# Residue replacements in a minibinder against the RecR Toprim domain

The target was the Toprim domain of recombination protein RecR from Desulfosudis oleivorans.

Target sequence: SLLCVVEGPTEVMAIEKTAAFKGVYHVLHGVLSPMDGIGPDDIRIRELVDRVKKGIVKEIVLATDTRVEGEATAAYLVEVLKPFPVTVTRIASGMP

Starting binder sequence: PPEHVFEGPEDPNEKFSDEEIRARARALKREMEAEGGELVINAPKGGIEEAIRIMLLVREVLRQ

Predicted starting complex, target first:
Amino acid sequence: SLLCVVEGPTEVMAIEKTAAFKGVYHVLHGVLSPMDGIGPDDIRIRELVDRVKKGIVKEIVLATDTRVEGEATAAYLVEVLKPFPVTVTRIASGMP
Amino acid sequence: PPEHVFEGPEDPNEKFSDEEIRARARALKREMEAEGGELVINAPKGGIEEAIRIMLLVREVLRQ
């Protein structure tokens, strides 16, 4: 199964409007932000890891924001997910 | 760790055709099979919807 990791429910709605994505979602409800004091324990990263540990998820798409905080979140998740047998794809949109 | 980047069109008002995406994905597949690593879909002005379309087509190729 394909799991799409997003920052919030607004992104779920946007992706669902495409009618093309047939996987499931994990909503982090935030991003890592050292400036705002938001660390890994403040967003739903542990729940993501627990979900991956079950072994049902084989492919993960990281669709966090492309600004600094979203890229930091994606980079952290890549490292956290490395020990698991999952394929990780990251979506980036380049800085305009 | 190597990253393998699918670059979207330079002109944000243009979109690759499905077959052009597949052709570029086959080249990426060969690189990824040789080196391992992670896939990045870079769609600078296409929005999340276009990025997902590209990702699904690339994934289709990688699974062949």
């Amino acid at each position: 199964s394909l799991l799409c990791v997003v920052e919030g429910p607004t992104e779920v709605m946007a992706i669902e409007k495409t009618a093309a994505f047939k996987g499931v979602y994990h909503v982090l409800h935030g991003v890592l932000s050292p400036m705002d004091g938001i660390g890994p324990d403040d967003i739903r990263i542990r729940e993501l890891v627990d979900r991956v540990k079950k072994g049902i998820v084989k492919e993960i798409v990281l669709a966090t924001d492309t600004r600094v905080e979203g890229e930091a979140t994606a980079a952290y998740l890549v490292e956290v997910l490395k020990p698991f047998p999952v394929t990780v794809t990251r979506i980036a949109s380049g800085m305009p | 760790p190597p990253e393998h980047v699918f670059e979207g069109p330079e002109d944000p008002n243009e979109k690759f055709s499905d077959e052009e995406i597949r052709a570029r994905a086959r080249a990426l597949k060969r690189e990824m099979e040789a080196e391992g690593g992670e896939l990045v879909i870079n769609a600078p002005k296409g929005g999340i919807e276009e990025a997902i379309r590209i990702m699904l087509l690339v994934r289709e190729v990688l699974r062949q």

All structures and binding effects described here were inferred by computation, and none was measured.

(1) The first design applied Ala43→Val/Ile48→Ser/Ile52→Leu to the starting binder. Loop residue Ala43 had formed a backbone hydrogen bond with target Ala92, while both isoleucines, in the second helix, lay against target Ile15. The combination was predicted to be unfavorable to binding and was dropped. The binder could no longer be placed reliably. Lost hydrophobic cover over Ile15 was a plausible cause, although the replacements were not separated.

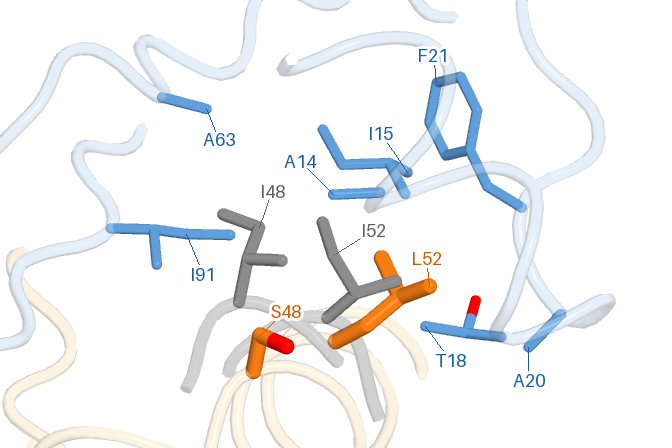
Ile48→Ser and Ile52→Leu near target Ile15, Phe21 and Ile91, with old side chains in gray, new ones in orange and target residues in blue. The close-ups each come from a single predicted structure, whose polar contacts are dashed; the text goes by what most predictions agree on, which may be fewer bonds.

(2) Gly47→Ser altered a binder loop residue that had no consistent contact with the target. The variant's predicted grip was tighter than before, and it became the working design. Ser47 formed a hydrogen bond with target Gly94. Because this bond joined the backbones, serine may have helped by restricting a flexible loop to a suitable shape.

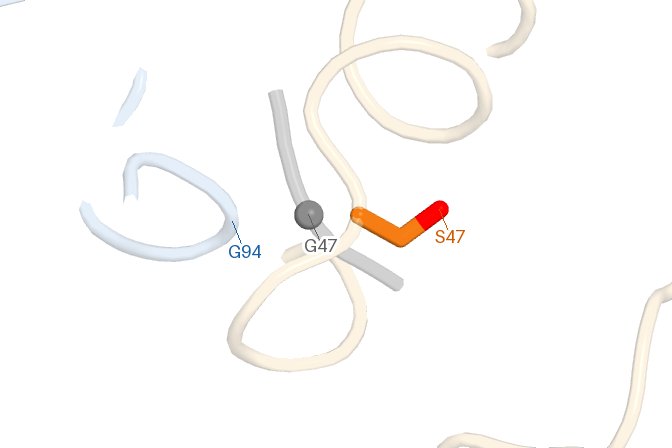
Gly47→Ser beside target Gly94.

(3) Ile48→Gln replaced a helix residue that rested on target Ile15 and Met95 and shared a backbone hydrogen bond with Gly94. The replacement rendered the binder far less potent in predicted binding and was discarded. No dependable bound arrangement emerged, suggesting that a polar amide was a poor substitute against these nonpolar side chains.

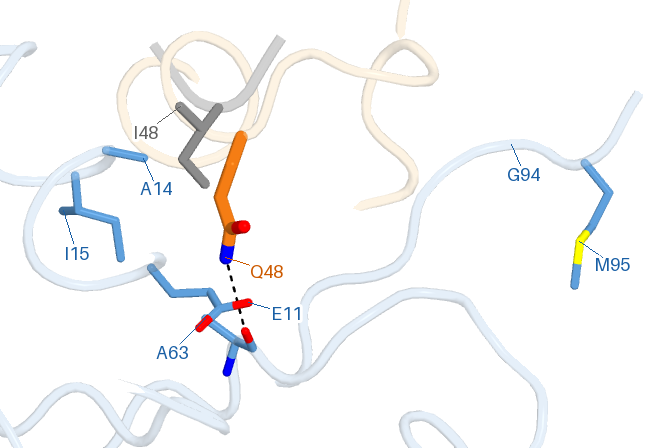
Ile48→Gln near target Ile15, Gly94 and Met95.

(4) Ala51→Ser added a hydroxyl to a helix residue that only grazed target Ile91, Ser93 and Gly94. In the working design, it appeared unfavorable to modelled binding, so alanine stayed. Ser51 remained in faint contact with Ile91 and Ser93. The hydroxyl may have given up water without finding a compensating partner.

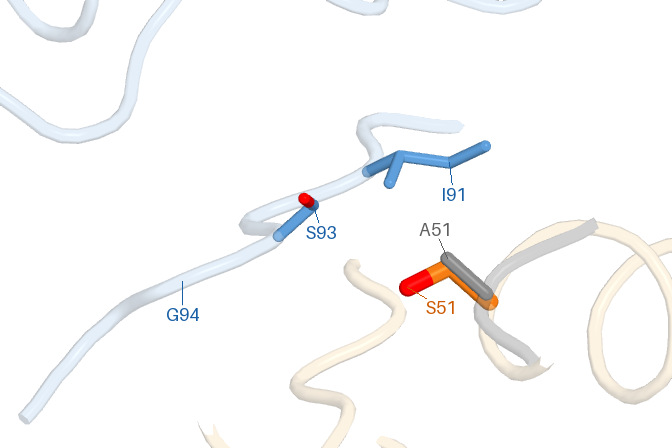
Ala51→Ser facing target Ile91, Ser93 and Gly94.

(5) Leu39→Tyr changed the binder's second strand, where leucine lay against target Thr89 and paired its backbone with Arg90. The computed grip was far looser, and the replacement was rejected. The complex had no well-defined geometry. The larger, rigid ring may not have fitted where leucine did, disturbing the pairing of binder and target strands.

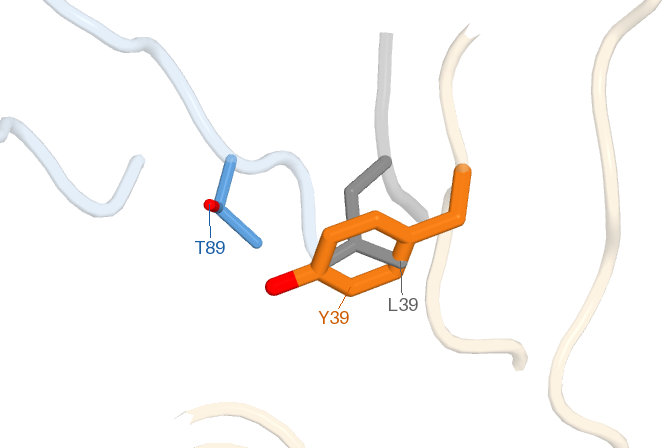
Leu39→Tyr beside target Thr89.

(6) Leu56→Phe enlarged a helix residue in contact with target Ala20. It was predicted to make the binder far less potent, and leucine was retained. No reliable docked structure was obtained. Since both side chains are hydrophobic, the likely difficulty was the size or shape of the ring against this target loop.

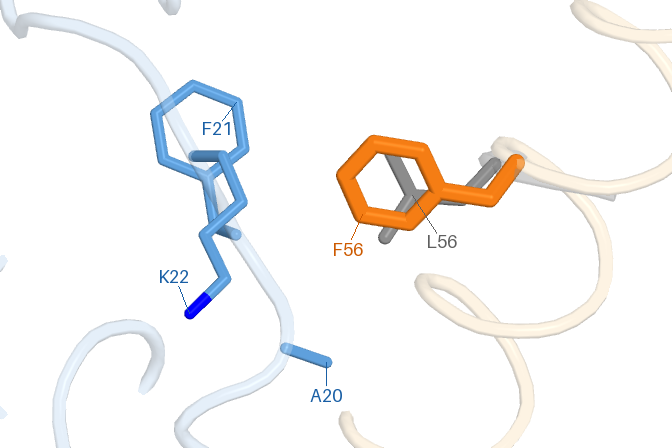
Leu56→Phe near target Ala20, Phe21 and Lys22.

(7) Glu38→Leu removed a charge from the second strand, where glutamate had lightly brushed target Val78, Val88 and Arg90. The calculations indicated that it favored binding, and it entered the working design. Leu38 settled against Val78 and Val88, although the salt bridge from binder Glu3 to target Arg90 was lost. Matching a nonpolar side chain to the valines apparently outweighed that loss.

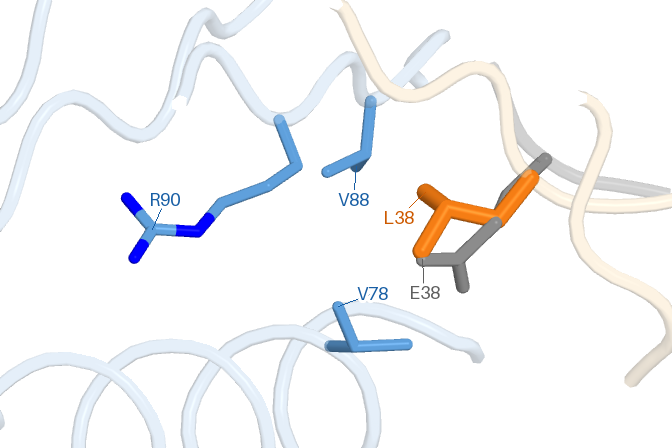
Glu38→Leu with target Val78, Val88 and Arg90.

(8) Val40→Pro/Glu49→Tyr/Met55→Trp changed a strand residue lying on target Arg90 and helix residues lying on target Thr18 and Val61, respectively. The variant's expected grip was much looser, and it was set aside. Its position on the target was unresolved. Proline could have distorted the strand and tryptophan could have crowded the interface, but no single replacement could be blamed.

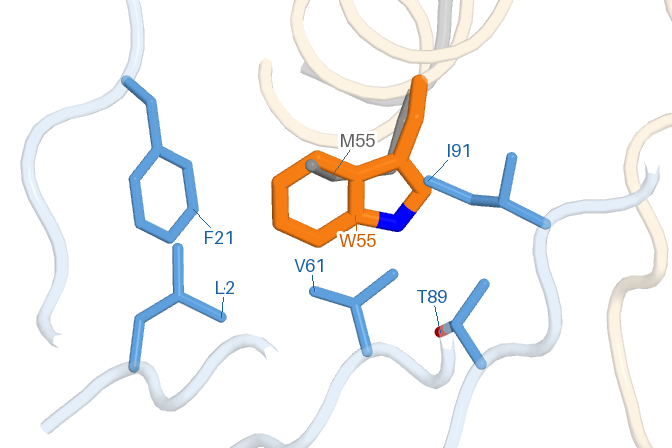
Met55→Trp among target Leu2, Phe21, Val61, Thr89 and Ile91.

(9) Ala51→Gln lengthened the small helix residue that sat in marginal contact with target Ile91 and Ser93. It rendered the binder far less potent in the calculations and was not kept. Gln51 formed hydrogen bonds to the backbone of target Ala92 and Ser93, but binder Ile52 lost contact with target Ile15. As with serine, a polar group seemed ill suited here, and the new bonds apparently did not repay the disrupted packing nearby.

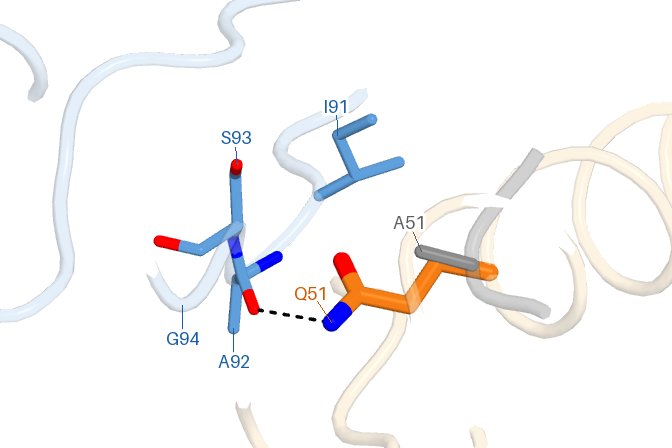
Ala51→Gln beside target Ile91, Ala92 and Ser93.

(10) The next design carried Asn42→Ile/Ile52→Met/Arg59→Lys. Strand residue Asn42 had skimmed target Ala92; in the helix, Ile52 contacted target Ile15, and Arg59 lay against target Leu2 and formed a salt bridge with Glu59. The set seemed inconsequential for predicted binding and was not adopted. Ile42 grazed target Ala92 and Met95, Met52 reached Phe21 as well as Ile15, and Lys59 traded the salt bridge for a hydrogen bond to Thr89. Binder Ala43 gained a backbone hydrogen bond with target Gly94. Gains and losses may have cancelled.

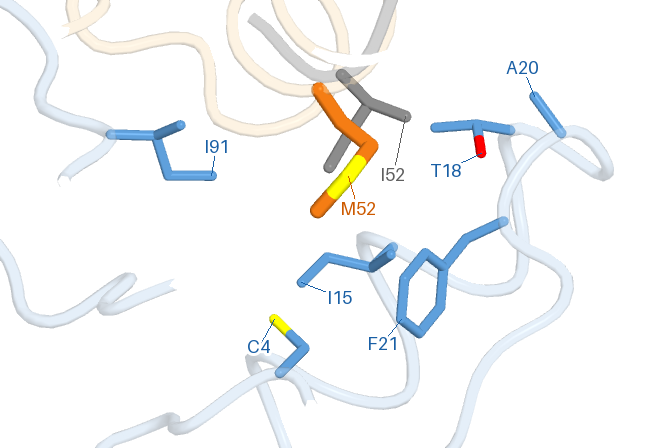
Ile52→Met near target Ile15, Phe21 and Ile91.

(11) Ile48→Lys put a charge at the helix position covering target Ile15. The modelled grip was looser than before, and isoleucine stayed. Lys48 made only glancing contact with target Glu11 and Ala14, although binder Ala43 gained a backbone hydrogen bond with target Gly94. Together with the glutamine result, this implied that position 48 needed a hydrophobic side chain.

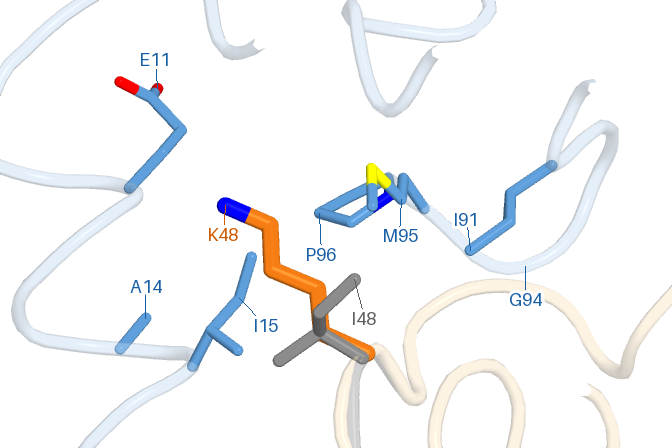
Ile48→Lys near target Glu11, Ala14 and Ile15.

(12) Met55→Phe introduced a ring at a helix position resting on target Val61. It rendered the binder more potent in predicted binding and was carried forward. Phe55 contacted target Leu2, Val61 and Thr89. Binder Ile48, Glu49 and Ala51 gained contacts with target Glu11, Ala14 and Ile91, respectively, while binder Leu38 left target Val78. The flat ring probably covered this largely nonpolar face of the target's strands more fully and helped seat the helix.

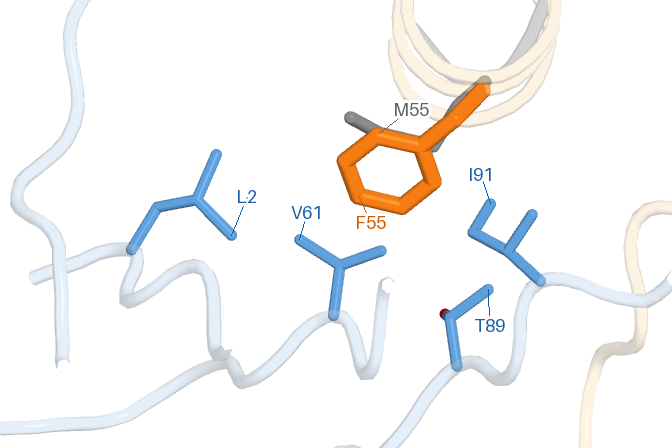
Met55→Phe among target Leu2, Val61, Thr89 and Ile91.

(13) Phe55→Tyr added a hydroxyl to the ring lying on target Leu2, Val61 and Thr89. It appeared to make little difference to computed binding, so the working design kept phenylalanine. Tyr55 held the same partners, and binder Leu38 regained target Val78. The shared ring seemed to supply the useful contact, with the hydroxyl merely tolerated.

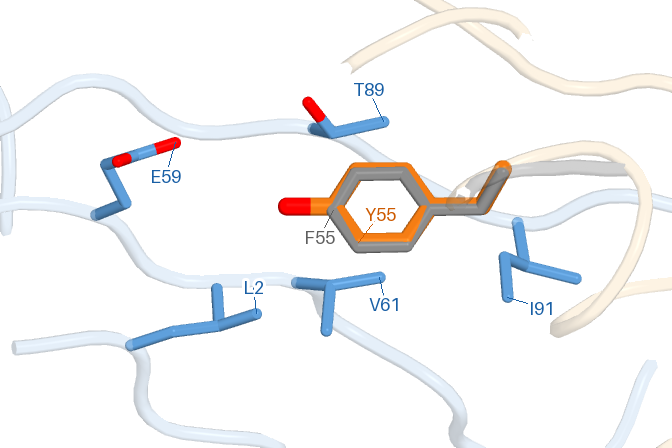
Phe55→Tyr with target Leu2, Glu59, Val61 and Thr89.

(14) Leu39→Ser shortened the strand residue that contacted target Thr89 and paired with the Arg90 backbone. The predicted grip was far looser, and the variant was dropped. Ser39 preserved both interactions, but binder Val40 and Ile41 lost their packing against target Arg90 and Ile91, with Ile41 now touching Thr89. Given the tyrosine result, leucine's intermediate size and nonpolar character probably helped position the whole strand.

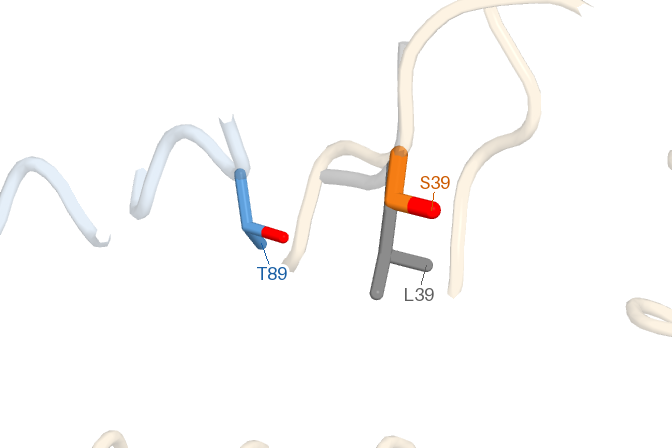
Leu39→Ser beside target Thr89.

(15) Ile41→Met altered a strand residue that lay on target Ile91 and formed backbone hydrogen bonds with Arg90 and Ala92. It left the binder far less potent by prediction and was rejected. Met41 kept those interactions and added target Thr89. Binder Leu38 regained target Val78, while binder Ile52 lost a contact with target Phe21. These changes did not readily explain so large a decline; isoleucine's branched shape, which favors strands, may have mattered.

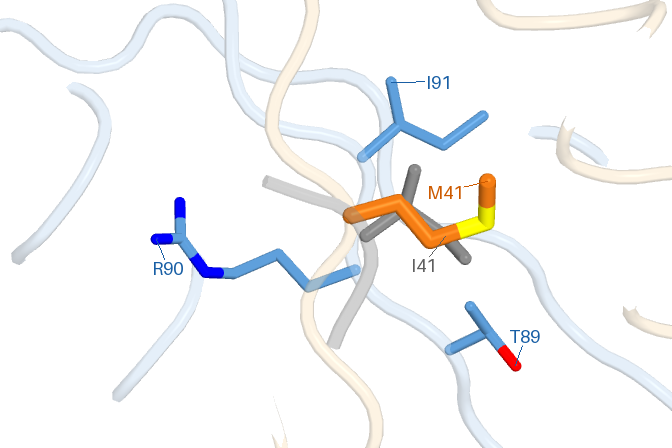
Ile41→Met against target Thr89, Arg90 and Ile91.

(16) Glu14→Arg/Ala43→Phe/Ile52→Met changed a loop residue without a lasting target contact, the loop residue bonded to the backbone of target Ala92, and the helix residue on target Ile15 and Phe21. The combination was computed to favor binding and became the working design. Arg14 found no regular partner, Phe43 kept the backbone bond, and Met52 added target Ile91. Binder Phe55 also reached Ile91, and binder Pro44 gained contact with target Thr66 and a backbone hydrogen bond with Gly94. Fuller packing and a better seated loop may both have contributed, but no replacement was tested alone.

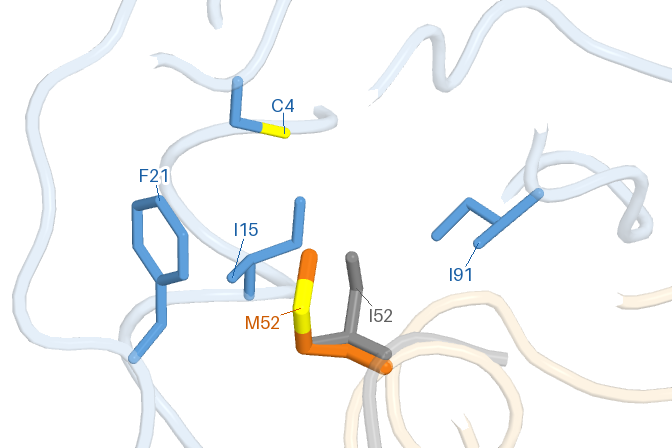
Ile52→Met among target Cys4, Ile15, Phe21 and Ile91.

(17) Ile41→Tyr/Gly46→Thr/Phe55→Val spanned strand, loop and helix. Ile41 had paired with target Arg90 and Ala92 and touched Ile91, Gly46 had bonded to the backbone of target Gly94, and Phe55 had covered target Leu2, Val61, Thr89 and Ile91. The modelled grip was much looser, and the set was discarded. No trustworthy complex was obtained. Crowding at position 41, loop strain at 46 and loss of the ring at 55 were all possible causes.

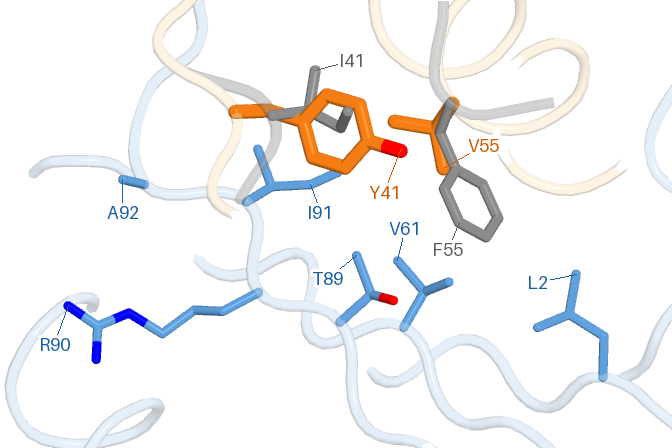
Ile41→Tyr and Phe55→Val near target Leu2, Val61, Arg90 and Ile91.

(18) Leu39→Lys/Pro44→Leu/Met52→Val replaced the strand residue at target Thr89 and Arg90, the loop residue at target Thr66 and Gly94, and the helix residue at target Ile15, Phe21 and Ile91. Together they were predicted to render the binder far less potent and were not retained. The binder shifted, leaving Lys39 and Leu44 with only faint contacts and Val52 against target Ile15 and Thr18. Binder Ile48 gained target Ala14, but binder Leu38, Val40 and Ile41 lost packing partners. Disruption of the strand was consistent with earlier results at position 39, though the cause was not isolated.

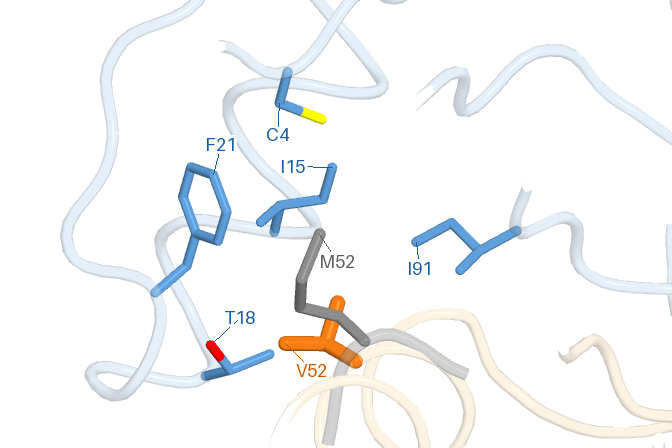
Met52→Val near target Ile15, Thr18, Phe21 and Ile91.

(19) Ser17→Thr added a methyl group to a binder loop residue with no persistent target contact. It seemed inconsequential for predicted binding, and serine was kept. Thr17 likewise did not engage the target, which probably explained the lack of effect.

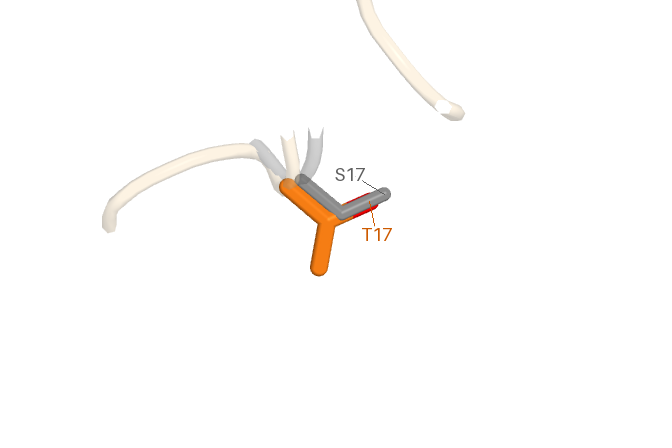
Ser17→Thr, with no target residue near enough to be shown.

The best design overall was design 16, which was predicted to bind far better than the starting binder and had a confidently modelled interface. It carried Glu14→Arg/Glu38→Leu/Ala43→Phe/Gly47→Ser/Ile52→Met/Met55→Phe.

Final binder sequence: PPEHVFEGPEDPNRKFSDEEIRARARALKREMEAEGGLLVINFPKGSIEEAMRIFLLVREVLRQ

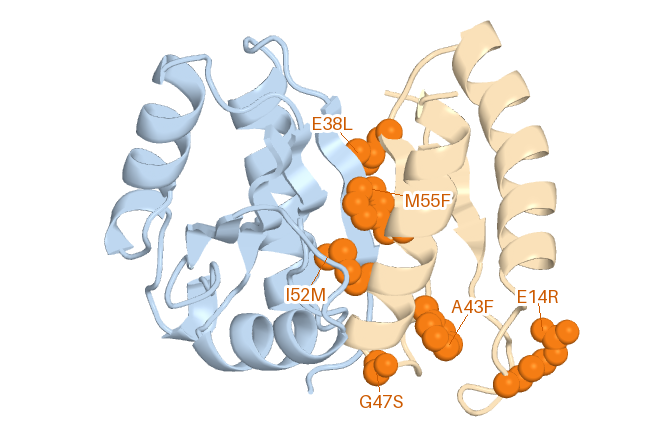
The final complex, with the target in pale blue, the binder in pale orange and side chains that differ from the start as orange spheres.

The predictions favored a binder that paired a strand with the target's backbone and laid a hydrophobic helix face alongside. In the strand, binder Leu39 and Ile41 carried the pairing to target Arg90 and Ala92, and leucine was preferred to glutamate at position 38, beside target Val88. The following loop continued the backbone bonding to target Ala92 and Gly94, with Gly94 finally held by binder Pro44 and Gly46 rather than Ser47.

On the helix, the favored arrangement had hydrophobic Ile48 against target Ile15, small Ala51 against Ile91, methionine or isoleucine at 52 against Ile15 and Phe21, and Leu56 against Ala20 and Phe21. Position 55 suited a phenylalanine or tyrosine ring over target Leu2, Val61 and Thr89. Binder Arg59 and Arg63 formed salt bridges with target Glu59, although their value was not isolated. The predictions argued against polar or charged side chains at binder positions 48 and 51, serine or tyrosine at 39, methionine at 41 and phenylalanine at 56, and they favored preserving close nonpolar packing over adding hydrogen bonds at its expense.